Target, DUF2218 domain-containing protein from *Moraxella cuniculi*: MSQAVITTTDGLRIAKRLTNHWQHKFQISSLGDTGFVVHFPSAEVVLLPSADALQVEIRPVEGGSEPMDLAKLQSVVASHIDRMAGEVFDYQWHDA

Binder, the starting nanobody (VHH): QVQLVESGGGLVQAGASLRLSCAASGSTSNFDIGEVGWYRQAPGKQRELVAAIDLFFRVINYADSVKGRFTISRDRAKNMVYLQMNSLKPEDTAVYYCNFESYLSRNGGNSWGQGTQVTVSS

Predicted complex (target, then binder):
Amino acid sequence: MSQAVITTTDGLRIAKRLTNHWQHKFQISSLGDTGFVVHFPSAEVVLLPSADALQVEIRPVEGGSEPMDLAKLQSVVASHIDRMAGEVFDYQWHDA
Amino acid sequence: QVQLVESGGGLVQAGASLRLSCAASGSTSNFDIGEVGWYRQAPGKQRELVAAIDLFFRVINYADSVKGRFTISRDRAKNMVYLQMNSLKPEDTAVYYCNFESYLSRNGGNSWGQGTQVTVSS
Repeated sequence: MSQAVITTTDGLRIAKRLTNHWQHKFQISSLGDTGFVVHFPSAEVVLLPSADALQVEIRPVEGGSEPMDLAKLQSVVASHIDRMAGEVFDYQWHDA
Repeated sequence: QVQLVESGGGLVQAGASLRLSCAASGSTSNFDIGEVGWYRQAPGKQRELVAAIDLFFRVINYADSVKGRFTISRDRAKNMVYLQMNSLKPEDTAVYYCNFESYLSRNGGNSWGQGTQVTVSS
């Protein structure tokens, strides 16, 4: 599992825009009142907004026949969040 | 920037087949991190998506009007994406465009080809 926390007061709006963008190709699940899970073939991306942050988790899917390159997925997720936010964030990815 | 060139269009009879090619060149080191779509536009109509292949997540989708007749595929080594068009109908007549959306571009980096004409006569 890999995760980053970015500082923003727009976390919920960013998460909604991102899931609306991806819902045409991927399943989206709700997580609590404000969180989302995006189900990619080889990973799940969890979006957890709060008042002053957006927590992003990347969870590998066990049993996947074609594992996703984690570093590339981190880059894809980051660029999409930046696009939805209209600003560039600093992503400090940590393994957990 | 990725540059796209379409080829393979032409004039054919109804029921015939064509294969369109989309060749990517230029800055292609991240071509696998994005989506290629075939779009078409007939005179007086809006451009519509025909088929798409997500090169990163490996997902393919088709417009309902072409399911079962058209097949999108790729050749990773050649940076080529193909549209095999079988059982062509006059209503498939359009200019066909290839599009690449980079997933690493913050501005929604889209590259378009110049288009190739497909004309299907009865």

Residues were numbered sequentially along each chain as shown, not by an antibody scheme. The structures were computed, and the effect of each mutation was judged from how a structure prediction model scored the interface; nothing was measured.

The site on the target was mostly helical. His21, Lys72, Leu73, Ser75, Val76, Ser79, His80, Asp82 and Arg83 sat in helices, Phe40 in a strand, and Lys25, Phe26, Pro41, Glu66 and Val88 in loops. It combined a greasy area (Phe26, Phe40, Leu73, Val76) with basic residues (Lys25, Lys72, Arg83) and two acids (Glu66, Asp82). All three CDRs of the binder reached it. In CDR1, Ile33 lay against Lys72 and Glu35 formed a salt bridge with Lys25. CDR2 supplied Asp54, Phe56, Phe57 and Arg58, and CDR3 supplied residues 101 to 106.

The first design carried p.Ser105Tyr in CDR3. Ser105 of the binder had made a hydrogen bond to target Arg83 through its backbone. The mutation gave a poorer predicted binder than the starting design, which remained the best design so far. Tyr105 was modelled with more contacts, not fewer: a hydrogen bond to His80, packing against His80 and Arg83, and a backbone hydrogen bond to Ser79. The backbone bond to Arg83 was gone, however, and the neighbouring binder residue Arg106 no longer packed against Asp82. The bulk of the tyrosine may have disturbed this stretch of the loop.

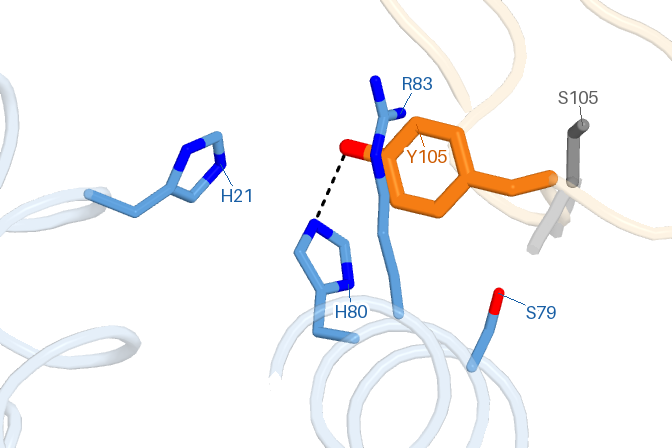
Close-up of p.Ser105Tyr, with the old side chain in gray, the new one in orange and target residues His21, Ser79, His80 and Arg83 in blue. In every panel, a dashed line is a polar contact in that particular model; a bond that most other predictions lack is treated as absent in the text.

The second design joined two CDR2 mutations, p.Asp54Glu + p.Phe57Ser. Asp54 had formed a salt bridge with target Lys25, and Phe57 had been buried among Phe26, Phe40, Met68 and Leu73. By the model, the pair was far less likely to bind than the best design so far, and it was dropped. The model did not settle on a reliable placement, so there were no new contacts to read. Serine is small and polar, a weak substitute for phenylalanine in greasy surroundings, but the two mutations were not separated here.

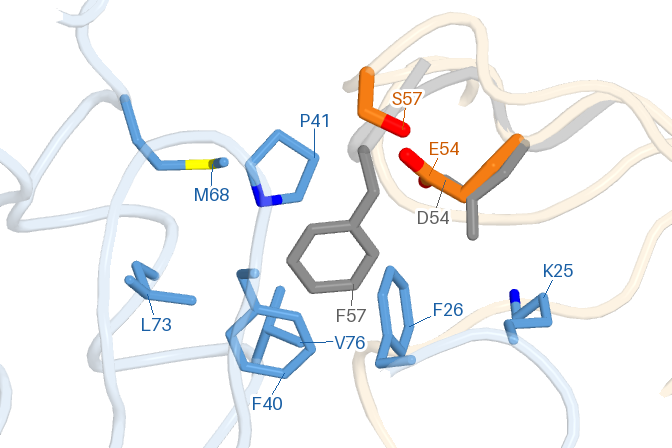
Close-up of p.Asp54Glu + p.Phe57Ser, laid onto the earlier design's pose, with target residues Lys25, Phe26, Phe40, Pro41, Met68, Leu73 and Val76.

Next came p.Gly109Tyr, late in CDR3, where the glycine had held no steady contact with the target. The design was superior by the score, and Tyr109 was carried forward in the new best design so far. Tyr109 had no steady contact with the target either, so the contacts did not explain the gain.

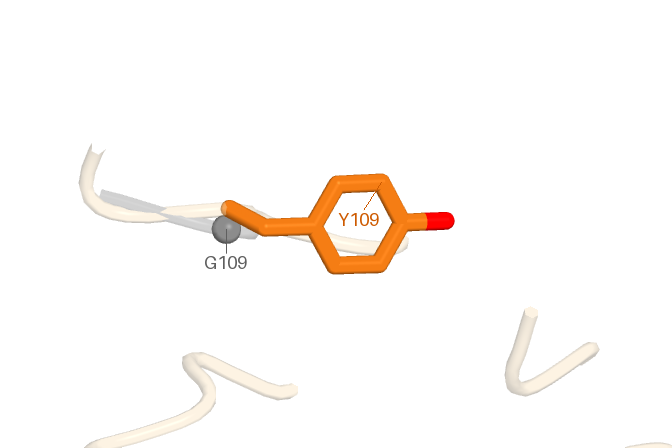
Close-up of p.Gly109Tyr; no target residue is close enough to be drawn.

With Tyr109 in place, p.Ser102Asp was made near the start of CDR3. Ser102 had only grazed target Arg83. Predicted affinity rose, and Asp102 joined Tyr109 in the best design so far. The aspartate touched Arg83 just as lightly, while binder Phe56 and Phe57 both lost their packing against Met68. A negative charge close to a positive arginine is a plausible source of the gain, though the contacts alone did not show it.

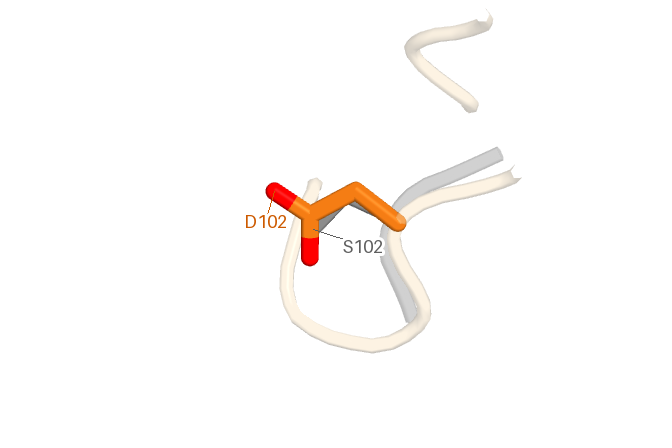
Close-up of p.Ser102Asp; no target residue is close enough to be drawn.

One position earlier, p.Glu101Arg replaced an acid that had formed a salt bridge with Arg83 of the target. The design was far inferior by the score and was not kept. Arg101 made only slight contact with His21, and the salt bridge was lost. Phe56 and Phe57 regained Met68, which evidently did not compensate. The likely reason is charge: the mutation set a positive side chain near the positive Arg83.

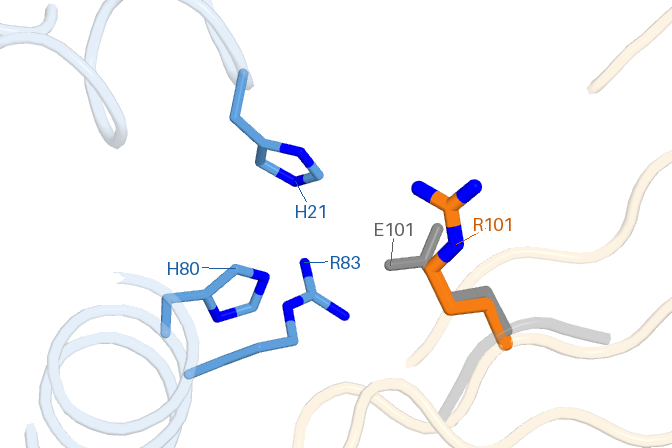
Close-up of p.Glu101Arg, with target residues His21, His80 and Arg83.

Another double change, p.Phe57His + p.Leu104Glu, altered CDR2 and CDR3 together. Phe57 had packed against Phe26, Phe40 and Leu73, and Leu104 against Ser75 and Val76. Predicted affinity fell steeply, and the best design so far stood. The binder was placed differently on the target, and neither His57 nor Glu104 kept a steady contact. Both mutations put a more polar side chain where a greasy one had been, which probably weakened the packing, but their shares in the loss could not be told apart.

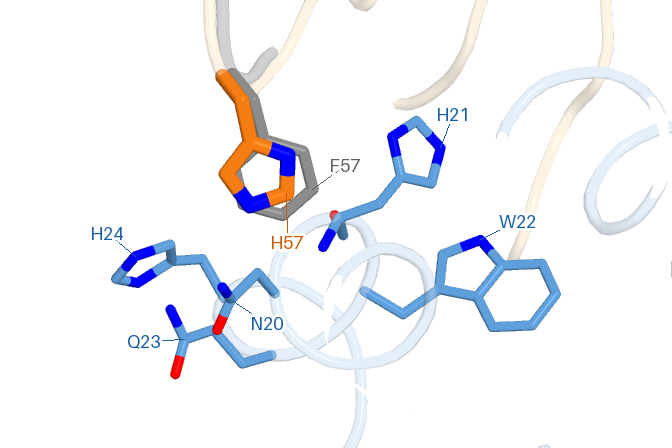
Close-up of p.Phe57His, with the old binder laid onto the new pose and target residues Asn20, His21, Trp22, Gln23 and His24.

Position 54 was then changed alone, as p.Asp54Trp. Asp54 had both packed against target Lys25 and formed a salt bridge with it. The tryptophan design was a much poorer predicted binder and was set aside. The model gave no placement it could trust, so the contacts of Trp54 remained unknown. Tryptophan is large and uncharged, and the loss of the negative charge opposite Lys25 is a reasonable explanation.

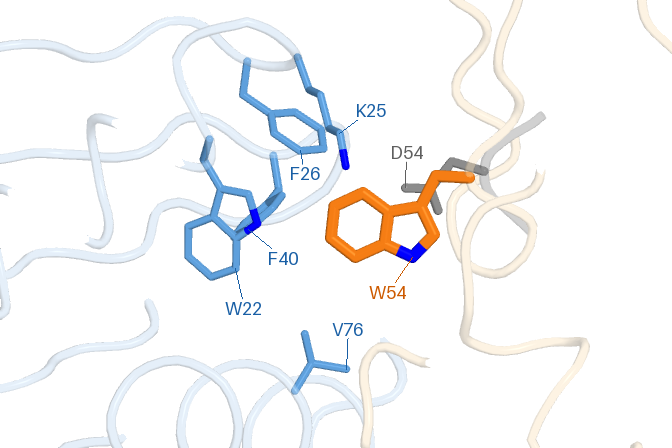
Close-up of p.Asp54Trp, with target residues Trp22, Lys25, Phe26, Phe40 and Val76.

A subtler mutation followed at position 57: p.Phe57Tyr, which kept the aromatic ring and added a hydroxyl group. The phenylalanine had packed against Phe26, Phe40 and Leu73. Even so, the design was far less likely to bind, by the model, and Phe57 stayed. Tyr57 still lay against Phe26 and Phe40 but exchanged Leu73 for Met68. Elsewhere Phe56 gained Met68 and Arg106 gained a salt bridge with Asp82. The added polar group may have been poorly suited to such greasy surroundings.

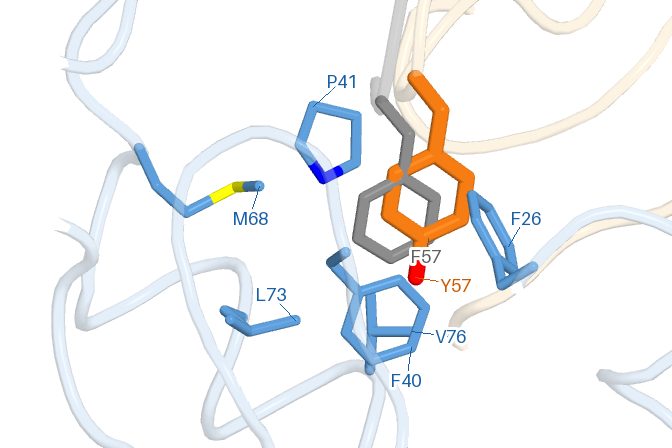
Close-up of p.Phe57Tyr, with target residues Phe26, Phe40, Pro41, Met68, Leu73 and Val76.

The same phenylalanine, with the same three neighbours, was also replaced by an aliphatic residue in p.Phe57Leu. This too was far inferior by the score, and the best design so far did not change. Leu57 kept Phe26 and Phe40 and lost Leu73. Leucine is greasy but smaller and has no ring, so it probably filled the space less well.

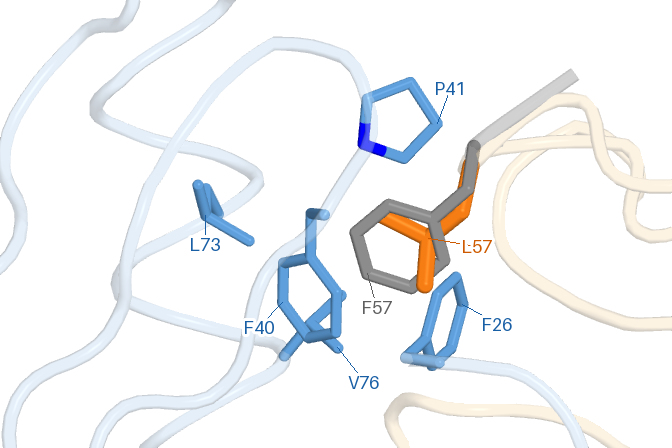
Close-up of p.Phe57Leu, with target residues Phe26, Phe40, Pro41, Leu73 and Val76.

At the edge of CDR2, p.Arg58Tyr removed a positive charge. Arg58 had packed against target Glu66 and formed a salt bridge with it. The predicted affinity was practically unchanged, and the best design so far kept its arginine. Tyr58 still packed against Glu66, without the salt bridge. Contact through the aromatic ring may have made up for the lost charge pairing.

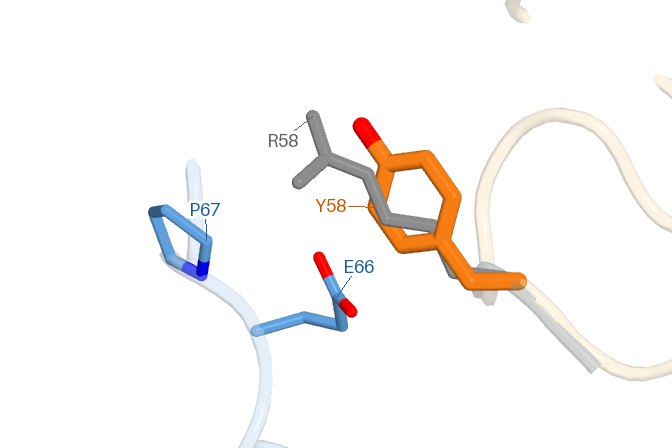
Close-up of p.Arg58Tyr, with target residues Glu66 and Pro67.

In CDR1, p.Ile33Tyr replaced an isoleucine that had packed against Lys72 of the target. The result was a poorer predicted binder, and Ile33 was retained. Tyr33 packed against the same lysine, so the listed contacts did not account for the drop. Tyrosine is larger and more polar than isoleucine, and either difference might have mattered.

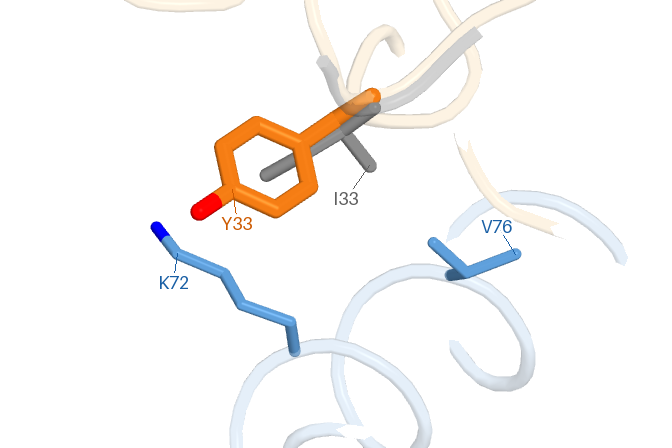
Close-up of p.Ile33Tyr, with target residues Lys72 and Val76.

Tyr103, in the middle of CDR3, had one of the richest sets of contacts: a hydrogen bond to Lys25, packing against Val76 and His80, and a backbone hydrogen bond to Ser79. It was changed in p.Tyr103Lys. By the model, this design was far less likely to bind, and the tyrosine stayed. No dependable placement came out, so the contacts of Lys103 could not be read. Lysine has no aromatic ring, and it would bring a positive charge towards the target's own Lys25; both probably counted against it.

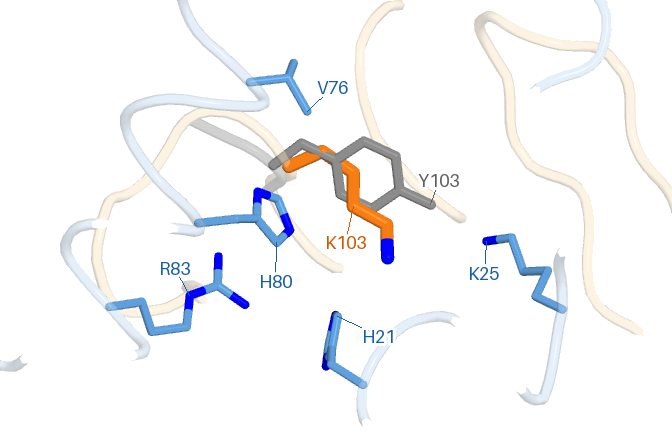
Close-up of p.Tyr103Lys, laid onto the earlier design's pose, with target residues His21, Lys25, Val76, His80 and Arg83.

Beside it, p.Leu104Thr shortened a side chain that had packed against Ser75 and Val76 of the target. Predicted affinity fell, though less severely than with Lys103, and Leu104 was kept. Thr104 made only faint contact with Ser75 and Ser79 and lost Val76, even as Arg106 gained a salt bridge with Asp82. Threonine is smaller and more polar than leucine, which would fit the weaker packing.

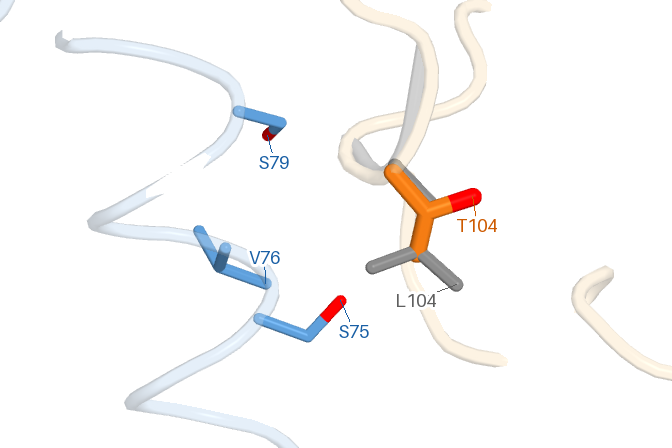
Close-up of p.Leu104Thr, with target residues Ser75, Val76 and Ser79.

Two neighbours in CDR3 were then mutated together, p.Asn107Gln + p.Gly108Glu. Each original residue had made only marginal contact with Arg83. The design was more likely to bind, by the model, and became the best design so far, now with Asp102, Gln107, Glu108 and Tyr109. Neither new residue held a steady contact itself. The changes appeared around them: Asp102 made a backbone hydrogen bond to Arg83, Tyr109 packed against Arg83, and Arg106 formed a salt bridge with Asp82. The pair may have helped the loop settle, and the acid may have suited the nearby Arg83, but the credit could not be divided.

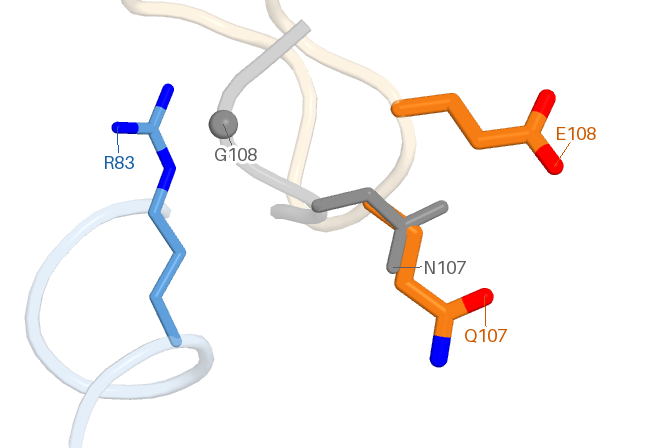
Close-up of p.Asn107Gln + p.Gly108Glu, with target residue Arg83.

On this background, p.Phe56Leu was made in CDR2. Phe56 had packed against Lys72, Leu73 and Val76. The mutation was inferior by the score, and the phenylalanine stayed. Leu56 just reached Lys72 and Val76 and no longer met Leu73. The smaller side chain, without a ring, probably covered less of this surface.

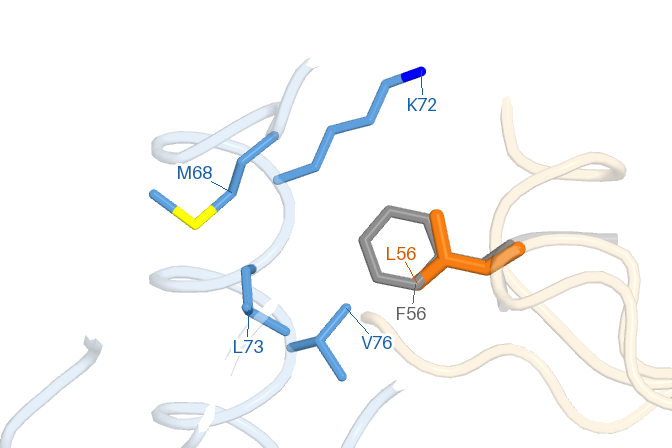
Close-up of p.Phe56Leu, with target residues Met68, Lys72, Leu73 and Val76.

Asp54, still in its salt bridge with Lys25, was replaced once more, in p.Asp54Leu. The design was a far poorer predicted binder, and the best design so far was unchanged. Leu54 packed against Phe26 instead. Arg58 gained packing against Pro41 and a side-chain hydrogen bond to the backbone of Glu66, and Phe57 gained Val76. Against that, Phe56 lost Val76, Phe57 lost Leu73 and Tyr109 lost Arg83. As with tryptophan, losing the negative charge opposite Lys25 is the simplest explanation.

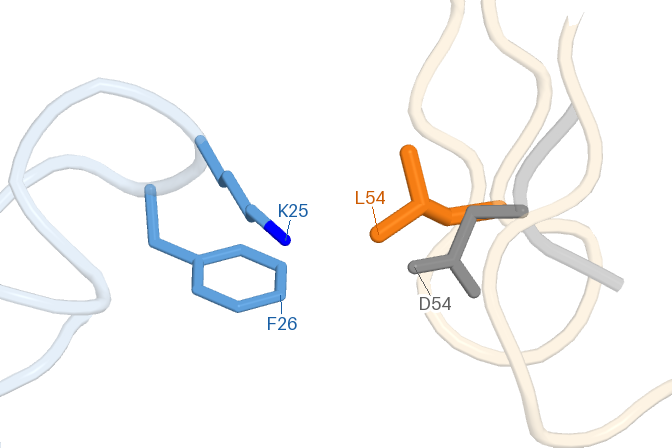
Close-up of p.Asp54Leu, with target residues Lys25 and Phe26.

The best design overall therefore carried p.Ser102Asp + p.Asn107Gln + p.Gly108Glu + p.Gly109Tyr. It was far superior to the starting design by the score, and the model was confident of its interface.

Final binder: QVQLVESGGGLVQAGASLRLSCAASGSTSNFDIGEVGWYRQAPGKQRELVAAIDLFFRVINYADSVKGRFTISRDRAKNMVYLQMNSLKPEDTAVYYCNFEDYLSRQEYNSWGQGTQVTVSS

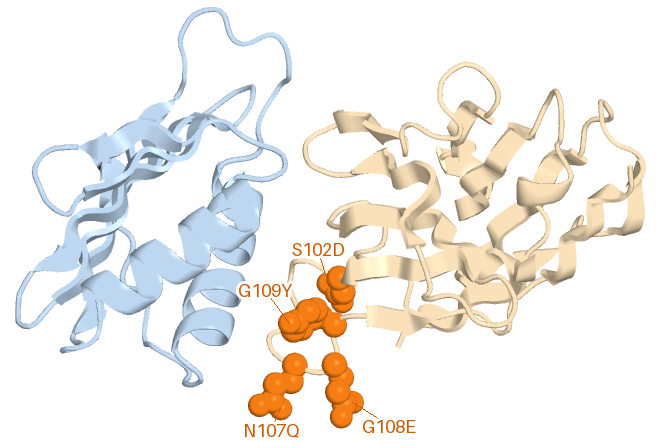
The whole final complex, with the target in pale blue, the binder in pale orange and the side chains that differ from the start as orange spheres.

Taken together, the predictions favored a binder that placed a greasy aromatic patch between acidic groups. Phe57 was the most demanding position: tyrosine and leucine each cost a great deal alone, and serine and histidine failed in company with other mutations. An unmodified phenyl ring was preferred against Phe26, Phe40 and Leu73. Phe56 and Leu104 also favored bulky, greasy side chains, and Ile33 was better left as it was than made tyrosine.

Charge mattered as much. Facing Lys25, position 54 favored aspartate over the uncharged tryptophan and leucine; glutamate was tried only alongside Phe57Ser, so it remained an open question. Facing Arg83, position 101 favored glutamate over arginine, and an aspartate at 102 was predicted to help. Tyr103 was strongly preferred to lysine. Position 58 was more forgiving, with arginine and tyrosine about equal against Glu66.

In late CDR3, Tyr109 was favored on its own, while Gln107 and Glu108 were favored only as a pair. Glu35 and Arg106 formed salt bridges with Lys25 and Asp82 in the final model but were never mutated, so their importance was untested. The predictions advised against positive charge at 101 or 103, uncharged replacements at 54, smaller or more polar ones at 56, 57 and 104, and a bulky tyrosine at 105, where extra contacts did not bring a better score.